User: A glycine, with no side chain to cover its backbone, sits among hydrophobic residues in a strand of my target, phosphoribosylanthranilate isomerase from Acinetobacter baumannii. How does my nanobody meet this site?

The target sequence is: VAAGADAIGFVFFPPSPRHVTVEQAQELAQVIPPYVQMVGLFVNASATEIQDVLDCVPLDVLQLHGDETPEQCQEIARHCKRRWYK

The starting nanobody is: QVQLVESGGGSVQAGGSLRLSCAASGSLSDFQVLGWFRQAPGKEREGVAALITSSGSTYYANSVKGRFTVSLDNAKNTVYLQMNSLKPEDTALYYCAALSGFDISSSSPDNSAYWGQGTQVTVSA

Predicted structure:
Amino acid sequence: VAAGADAIGFVFFPPSPRHVTVEQAQELAQVIPPYVQMVGLFVNASATEIQDVLDCVPLDVLQLHGDETPEQCQEIARHCKRRWYK
Amino acid sequence: QVQLVESGGGSVQAGGSLRLSCAASGSLSDFQVLGWFRQAPGKEREGVAALITSSGSTYYANSVKGRFTVSLDNAKNTVYLQMNSLKPEDTALYYCAALSGFDISSSSPDNSAYWGQGTQVTVSA
């Protein structure tokens, strides 16, 4: 159990008609217990856009996969109160 | 495009059992989460059970814990929902759901969620 801690990921940006939506992610999260790590992947999203997702989906960690500088990532993480990685 | 097809629904008296099956058009290894959802008439669709494919871990809504079991049969490329001790409140259209994985090393990672068309389960008192 501890050696195999579970995580799942959702890719929210860039927008496309086939990406998992916030509503779909929220629905899927219903059966996922809080000890399963939920990662949200974002590309060049603003802190406000990310917070809007966090208001609906209980993401634990932000993956900032765009052109964000380390300084921009730290600012986003501070605003949203979440850990992050690239 | 992935297609999910549920089967195994039907009518049963309270206390009975049914096993639902979900077959996918693609390999189940392409999904990170496999799950079951249900929608009773006039209600929002709700999550019932989920299986994390990488670890085999399973999770359940409180209303079904101890009565329902989700499992994966890789040889048959099928996910199951075993429903025991059924109650009239379990009556619903049951959907198989999946969340695809994604390649983190890709320049444009992407994943999608899929639902099947559902199979009806009716539990009479």

Reply: All structures and outcomes here come from computation, and none reflects a measured affinity. Numbering runs sequentially along each chain, without an antibody scheme.

That glycine is G9, and its backbone hydrogen-bonds with the binder's Q32 in CDR1 and N111 in CDR3. The binder's CDR2 reaches target D6 and the loop around P33, while framework residues F37, R45 and W115 meet the target helix carrying E27 and L28. Each variant is compared with the reference, the best design so far.

User: What do D110S and S112F do together in CDR3?

Reply: This variant is predicted to bind far worse. In the reference, binder D110 rests against target H19, and S112 hydrogen-bonds to the backbone of target R18. The variant cannot be placed reliably. Losing the serine hydroxyl may matter, but neither swap is tested alone.

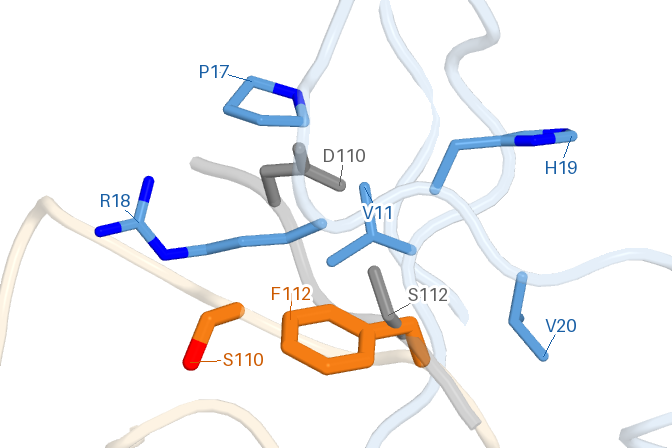
D110S and S112F near target R18 and H19, with old side chains gray, new ones orange and target residues blue. Only one of the repeated predictions is pictured each time, with dashes for its possible hydrogen bonds; only those that persist from model to model count as bonds in the text.

User: What about L99T, also in CDR3?

Reply: The swap is predicted to be very harmful. Leucine lies against target F10, V20 and L28, whereas threonine yields no dependable binding geometry. A shorter, polar side chain probably suits this oily patch poorly.

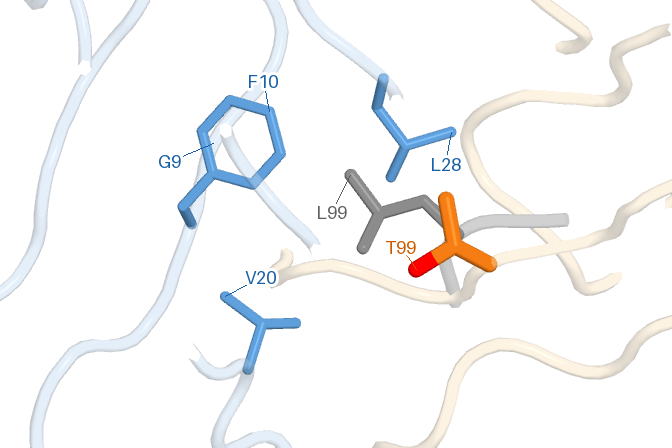
L99T beside target F10, V20 and L28.

User: And T58A with F102I?

Reply: The modelled interface improves, and both swaps enter the reference. Binder position 58, in CDR2, has no lasting target contact either way. In CDR3, I102 keeps phenylalanine's contacts with target G9 and V11 but gives up L41. Binder P109 trades target H65 for F13 and V43, and D110 leaves target H19. Isoleucine may fit the strand more comfortably, though this pair cannot assign the credit.

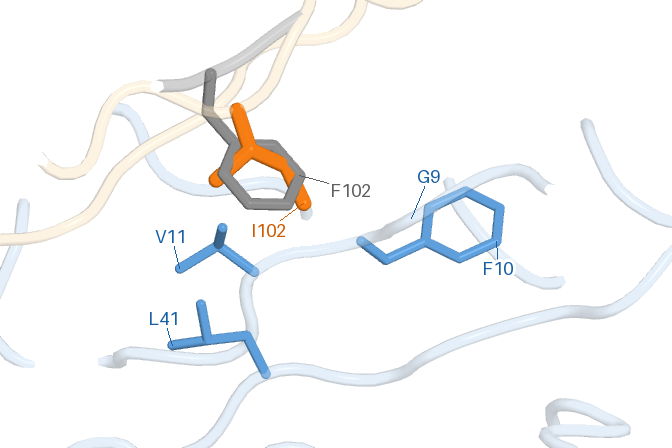
F102I beside target G9, V11 and L41.

User: How does P109L fare?

Reply: It is predicted to destabilize the complex greatly. This CDR3 proline touches target F13, L41 and V43, and leucine retains only F13. The binder shifts, losing the hydrogen bonds from N111 to target G9 and from S112 to target R18. Proline's rigid ring may hold the loop in shape for those bonds.

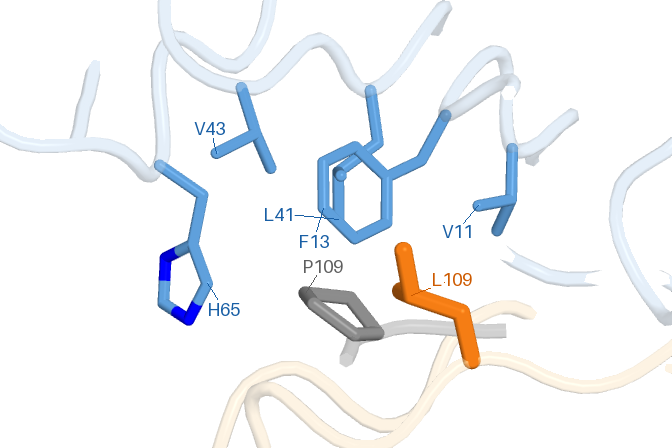
P109L among target F13, L41 and V43.

User: What happens with Q32M in CDR1?

Reply: Predicted binding is far worse. Glutamine contacts target I8 and hydrogen-bonds to the G9 backbone, while the variant finds no convincing placement. Methionine has similar reach but no amide, which suggests that the bond matters.

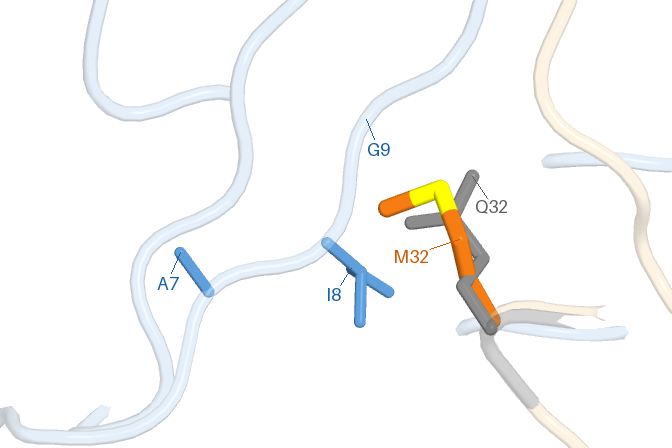
Q32M near target I8 and G9, with the variant laid onto the earlier design's pose.

User: What does P109I do?

Reply: The modelled interface deteriorates. Isoleucine keeps target L41 and exchanges F13 and V43 for V11 and H65, while binder Q32 loses contact with target I8. As with leucine, hydrophobic bulk seems unable to replace proline's constraint on the backbone.

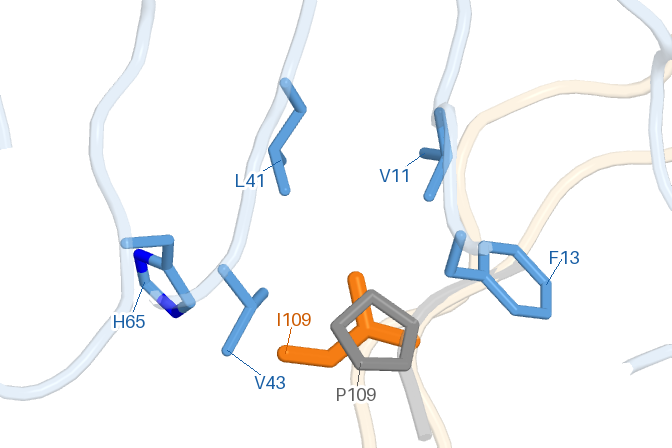
P109I near target V11, L41 and H65.

User: And V33L in CDR1?

Reply: This swap is predicted to be helpful and is carried forward. Valine touches target I8, whereas the longer leucine reaches L28 and I32, plausibly filling hydrophobic space beside the helix. Binder F37 gains target V31, and binder I52 gains I8 and V36, although binder Y59 lets go of D6, Y35 and V36.

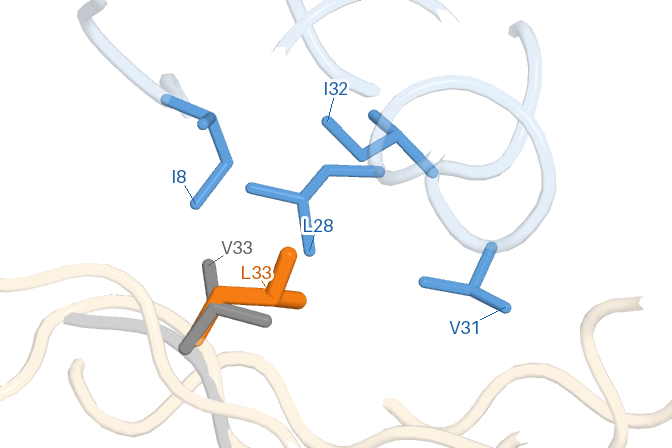
V33L among target I8, L28 and I32.

User: What about Y59L with A113H?

Reply: The pair is predicted to be very harmful. In the reference, Y59 in CDR2 hydrogen-bonds to the backbone of target Q30 and lies along Q30, V31 and P33, while A113 in CDR3 meets target Q24. No trustworthy arrangement emerges for the variant. Leucine lacks tyrosine's hydroxyl and histidine might crowd the helix, so either could be responsible.

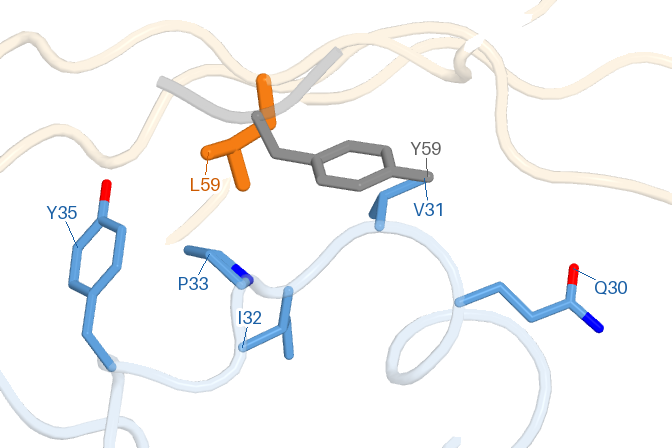
Y59L beside target Q30, V31 and P33.

User: Suppose S57E is combined with P109L?

Reply: That variant is predicted to bind worse. Binder position 57, in CDR2, moves its hydrogen bond from target D6 to Y35. Position 109 trades target L41 and V43 for H65, and binder Q1 loses target R18. Removing proline is a plausible cause. The penalty is milder than for P109L alone, but the reference has changed, so this does not show a rescue by glutamate.

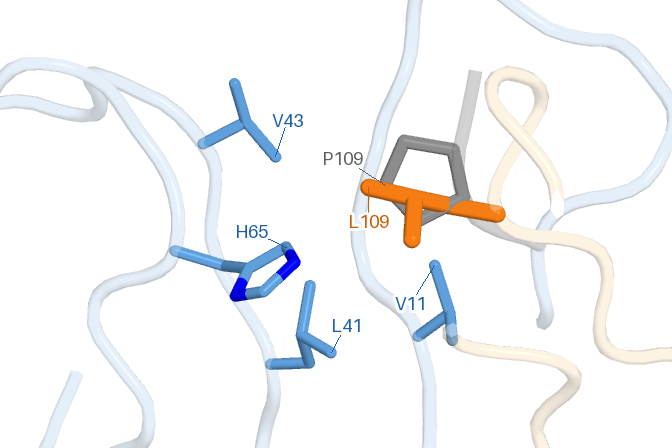
P109L near target L41, V43 and H65.

User: How about A97L and N111H in CDR3?

Reply: Together they are predicted to destabilize the complex severely. Binder A97 only grazes target L28, but N111 hydrogen-bonds to the backbones of target G9, V11 and V20 and touches F10 and V11. The variant has no reliable docking position. A histidine ring may not reproduce the amide's bonding geometry, though the leucine could also contribute.

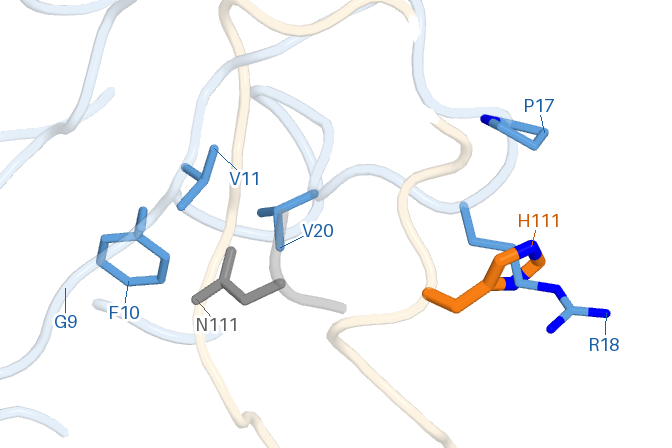
N111H near target G9, V11 and V20, with the variant laid onto the earlier design's pose.

User: And Q32L with A97V?

Reply: The modelled interface deteriorates sharply. Binder L32 touches target D6 and I8 but lacks glutamine's bond to G9, while V97, like alanine, just brushes target L28. The binder shifts and makes some new contacts, but its L33 leaves target L28 and its Q1 leaves R18. The missing amide would fit the Q32M result, although it is not isolated here.

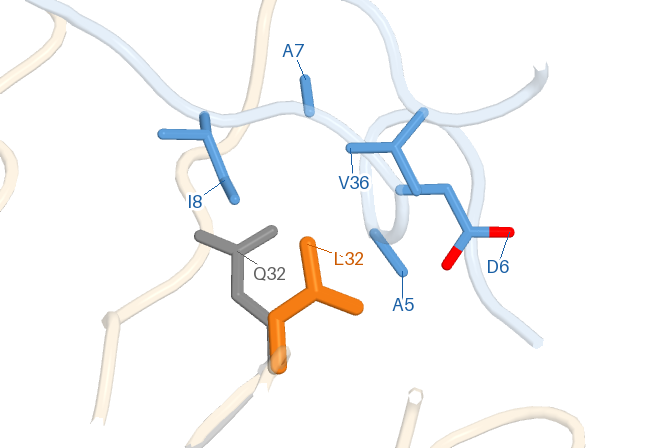
Q32L near target D6 and I8, with the old binder laid onto the new pose.

User: What comes of A97L with I102S?

Reply: Binding is predicted to be much worse. Serine scarcely reaches target G9 and V11, which isoleucine covers, and L97 makes no consistent target contact. Binder Y59 switches its hydrogen bond from target Q30 to D6, and Q1 loses target R18. Uncovering the strand may be costly, but every variant that enlarges position 97 also fares badly, so the cause remains open.

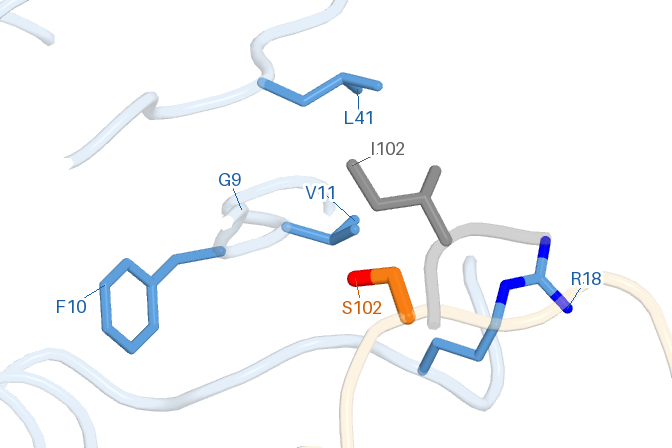
I102S beside target G9 and V11.

User: What about I104F in CDR3?

Reply: It is predicted to stabilize the complex, and it joins the reference. Isoleucine contacts target H65, and phenylalanine adds L41, its broad ring probably bridging the two. Binder D110 gains target P14 and H19, while P109 loses target V43 and N111 loses target F10.

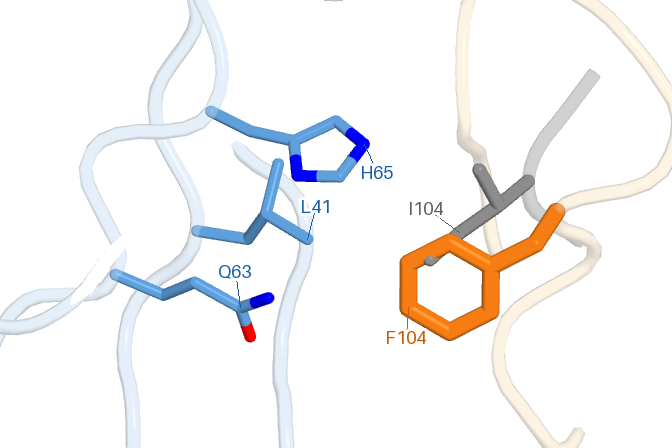
I104F beside target L41, Q63 and H65.

User: How do A58V and N111I fare?

Reply: They are predicted to be highly harmful. Binder position 58 skims target Y35 with either side chain. I111 rests against target V11 and V20 but loses asparagine's hydrogen bonds to G9, V11 and V20. That loss is the likelier cause, since a hydrocarbon side chain cannot satisfy polar backbone groups, but A58V is not ruled out.

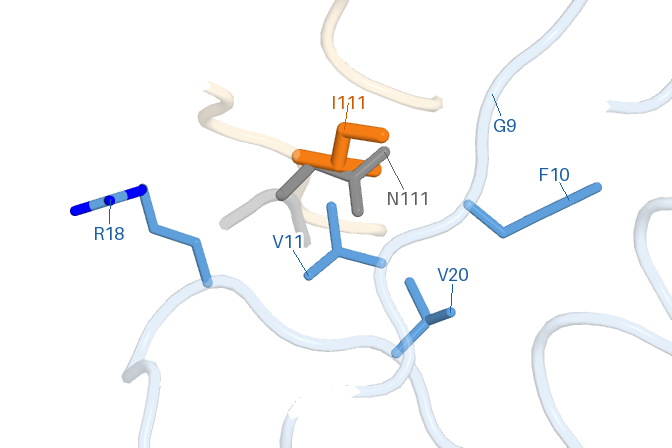
N111I near target G9, V11 and V20.

User: And I102F?

Reply: Restoring phenylalanine is predicted to be harmful. It keeps target G9 and V11 and adds F10 and L41, while binder Q1 and D110 lose contact with target R18 and P14, respectively. The local contacts do not explain the decline. This single swap does favor isoleucine here, and suggests that F102I contributes to the earlier gain.

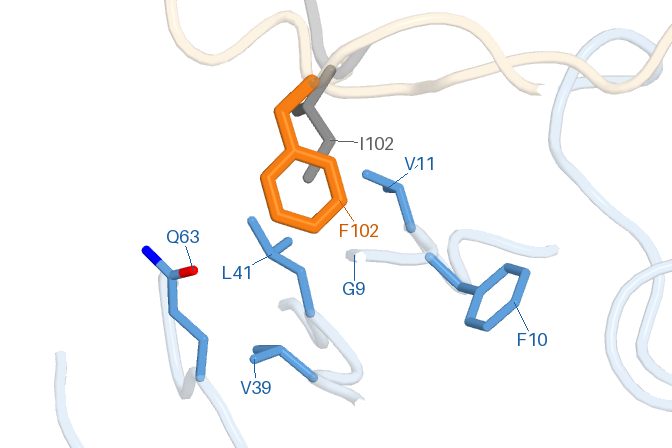
I102F among target G9, F10, V11 and L41.

User: What does N111Q do?

Reply: The variant is predicted to bind worse. Glutamine keeps the bonds to the target's G9 and V11 backbone and touches F10, V11 and V20, but its main chain pairs with R18 and H19 instead of V20. Binder D110 loses target P14 and its bond to S16, despite new contacts along the loop. Retaining an amide may limit the damage, while the extra methylene probably displaces the loop.

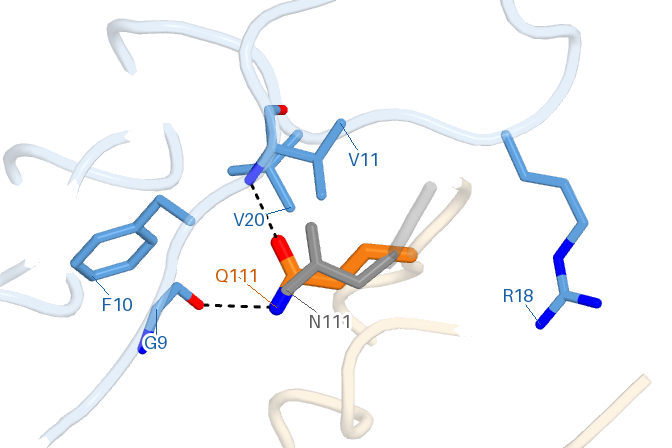
N111Q near target G9, V11, R18 and V20.

User: Which design is best overall?

Reply: The one carrying V33L, T58A, F102I and I104F. It is predicted to bind far better than the start, with a confidently modelled interface.

Its sequence is: QVQLVESGGGSVQAGGSLRLSCAASGSLSDFQLLGWFRQAPGKEREGVAALITSSGSAYYANSVKGRFTVSLDNAKNTVYLQMNSLKPEDTALYYCAALSGIDFSSSSPDNSAYWGQGTQVTVSA

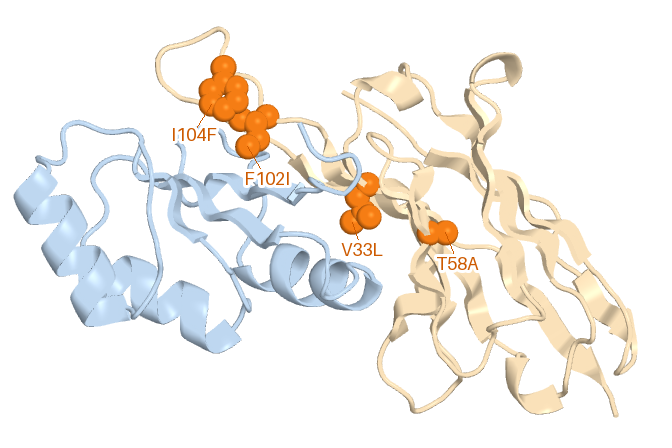
The final complex, with the target pale blue, the binder pale orange and side chains that differ from the start as orange spheres.

User: So what does this target want from a binder?

Reply: The predictions favor amides that bond to the target's strand backbone, surrounded by hydrophobic side chains of suitable size. On the binder, that means Q32 for target G9 and the shorter N111 for G9 and V11. Around them, they favor L33 against target L28 and I32, L99 against F10 and L28, I102 over G9 and V11, and an aromatic F104 across L41 and H65, with proline at binder position 109.

The best design also keeps its framework on the target helix, through F37, W115 and a salt bridge from R45 to target E27, though no swap tests these. Binder A97, Y59, D110, S112 and A113 seem worth retaining, on the weaker evidence of paired swaps.

The predictions argue against removing the amide at 32 or 111, lengthening 111, replacing P109 with a branched hydrophobic residue, or putting a small polar residue at 99 and possibly 102. Extra bulk has to suit its position: phenylalanine is favored over isoleucine at 104, and isoleucine over phenylalanine at 102.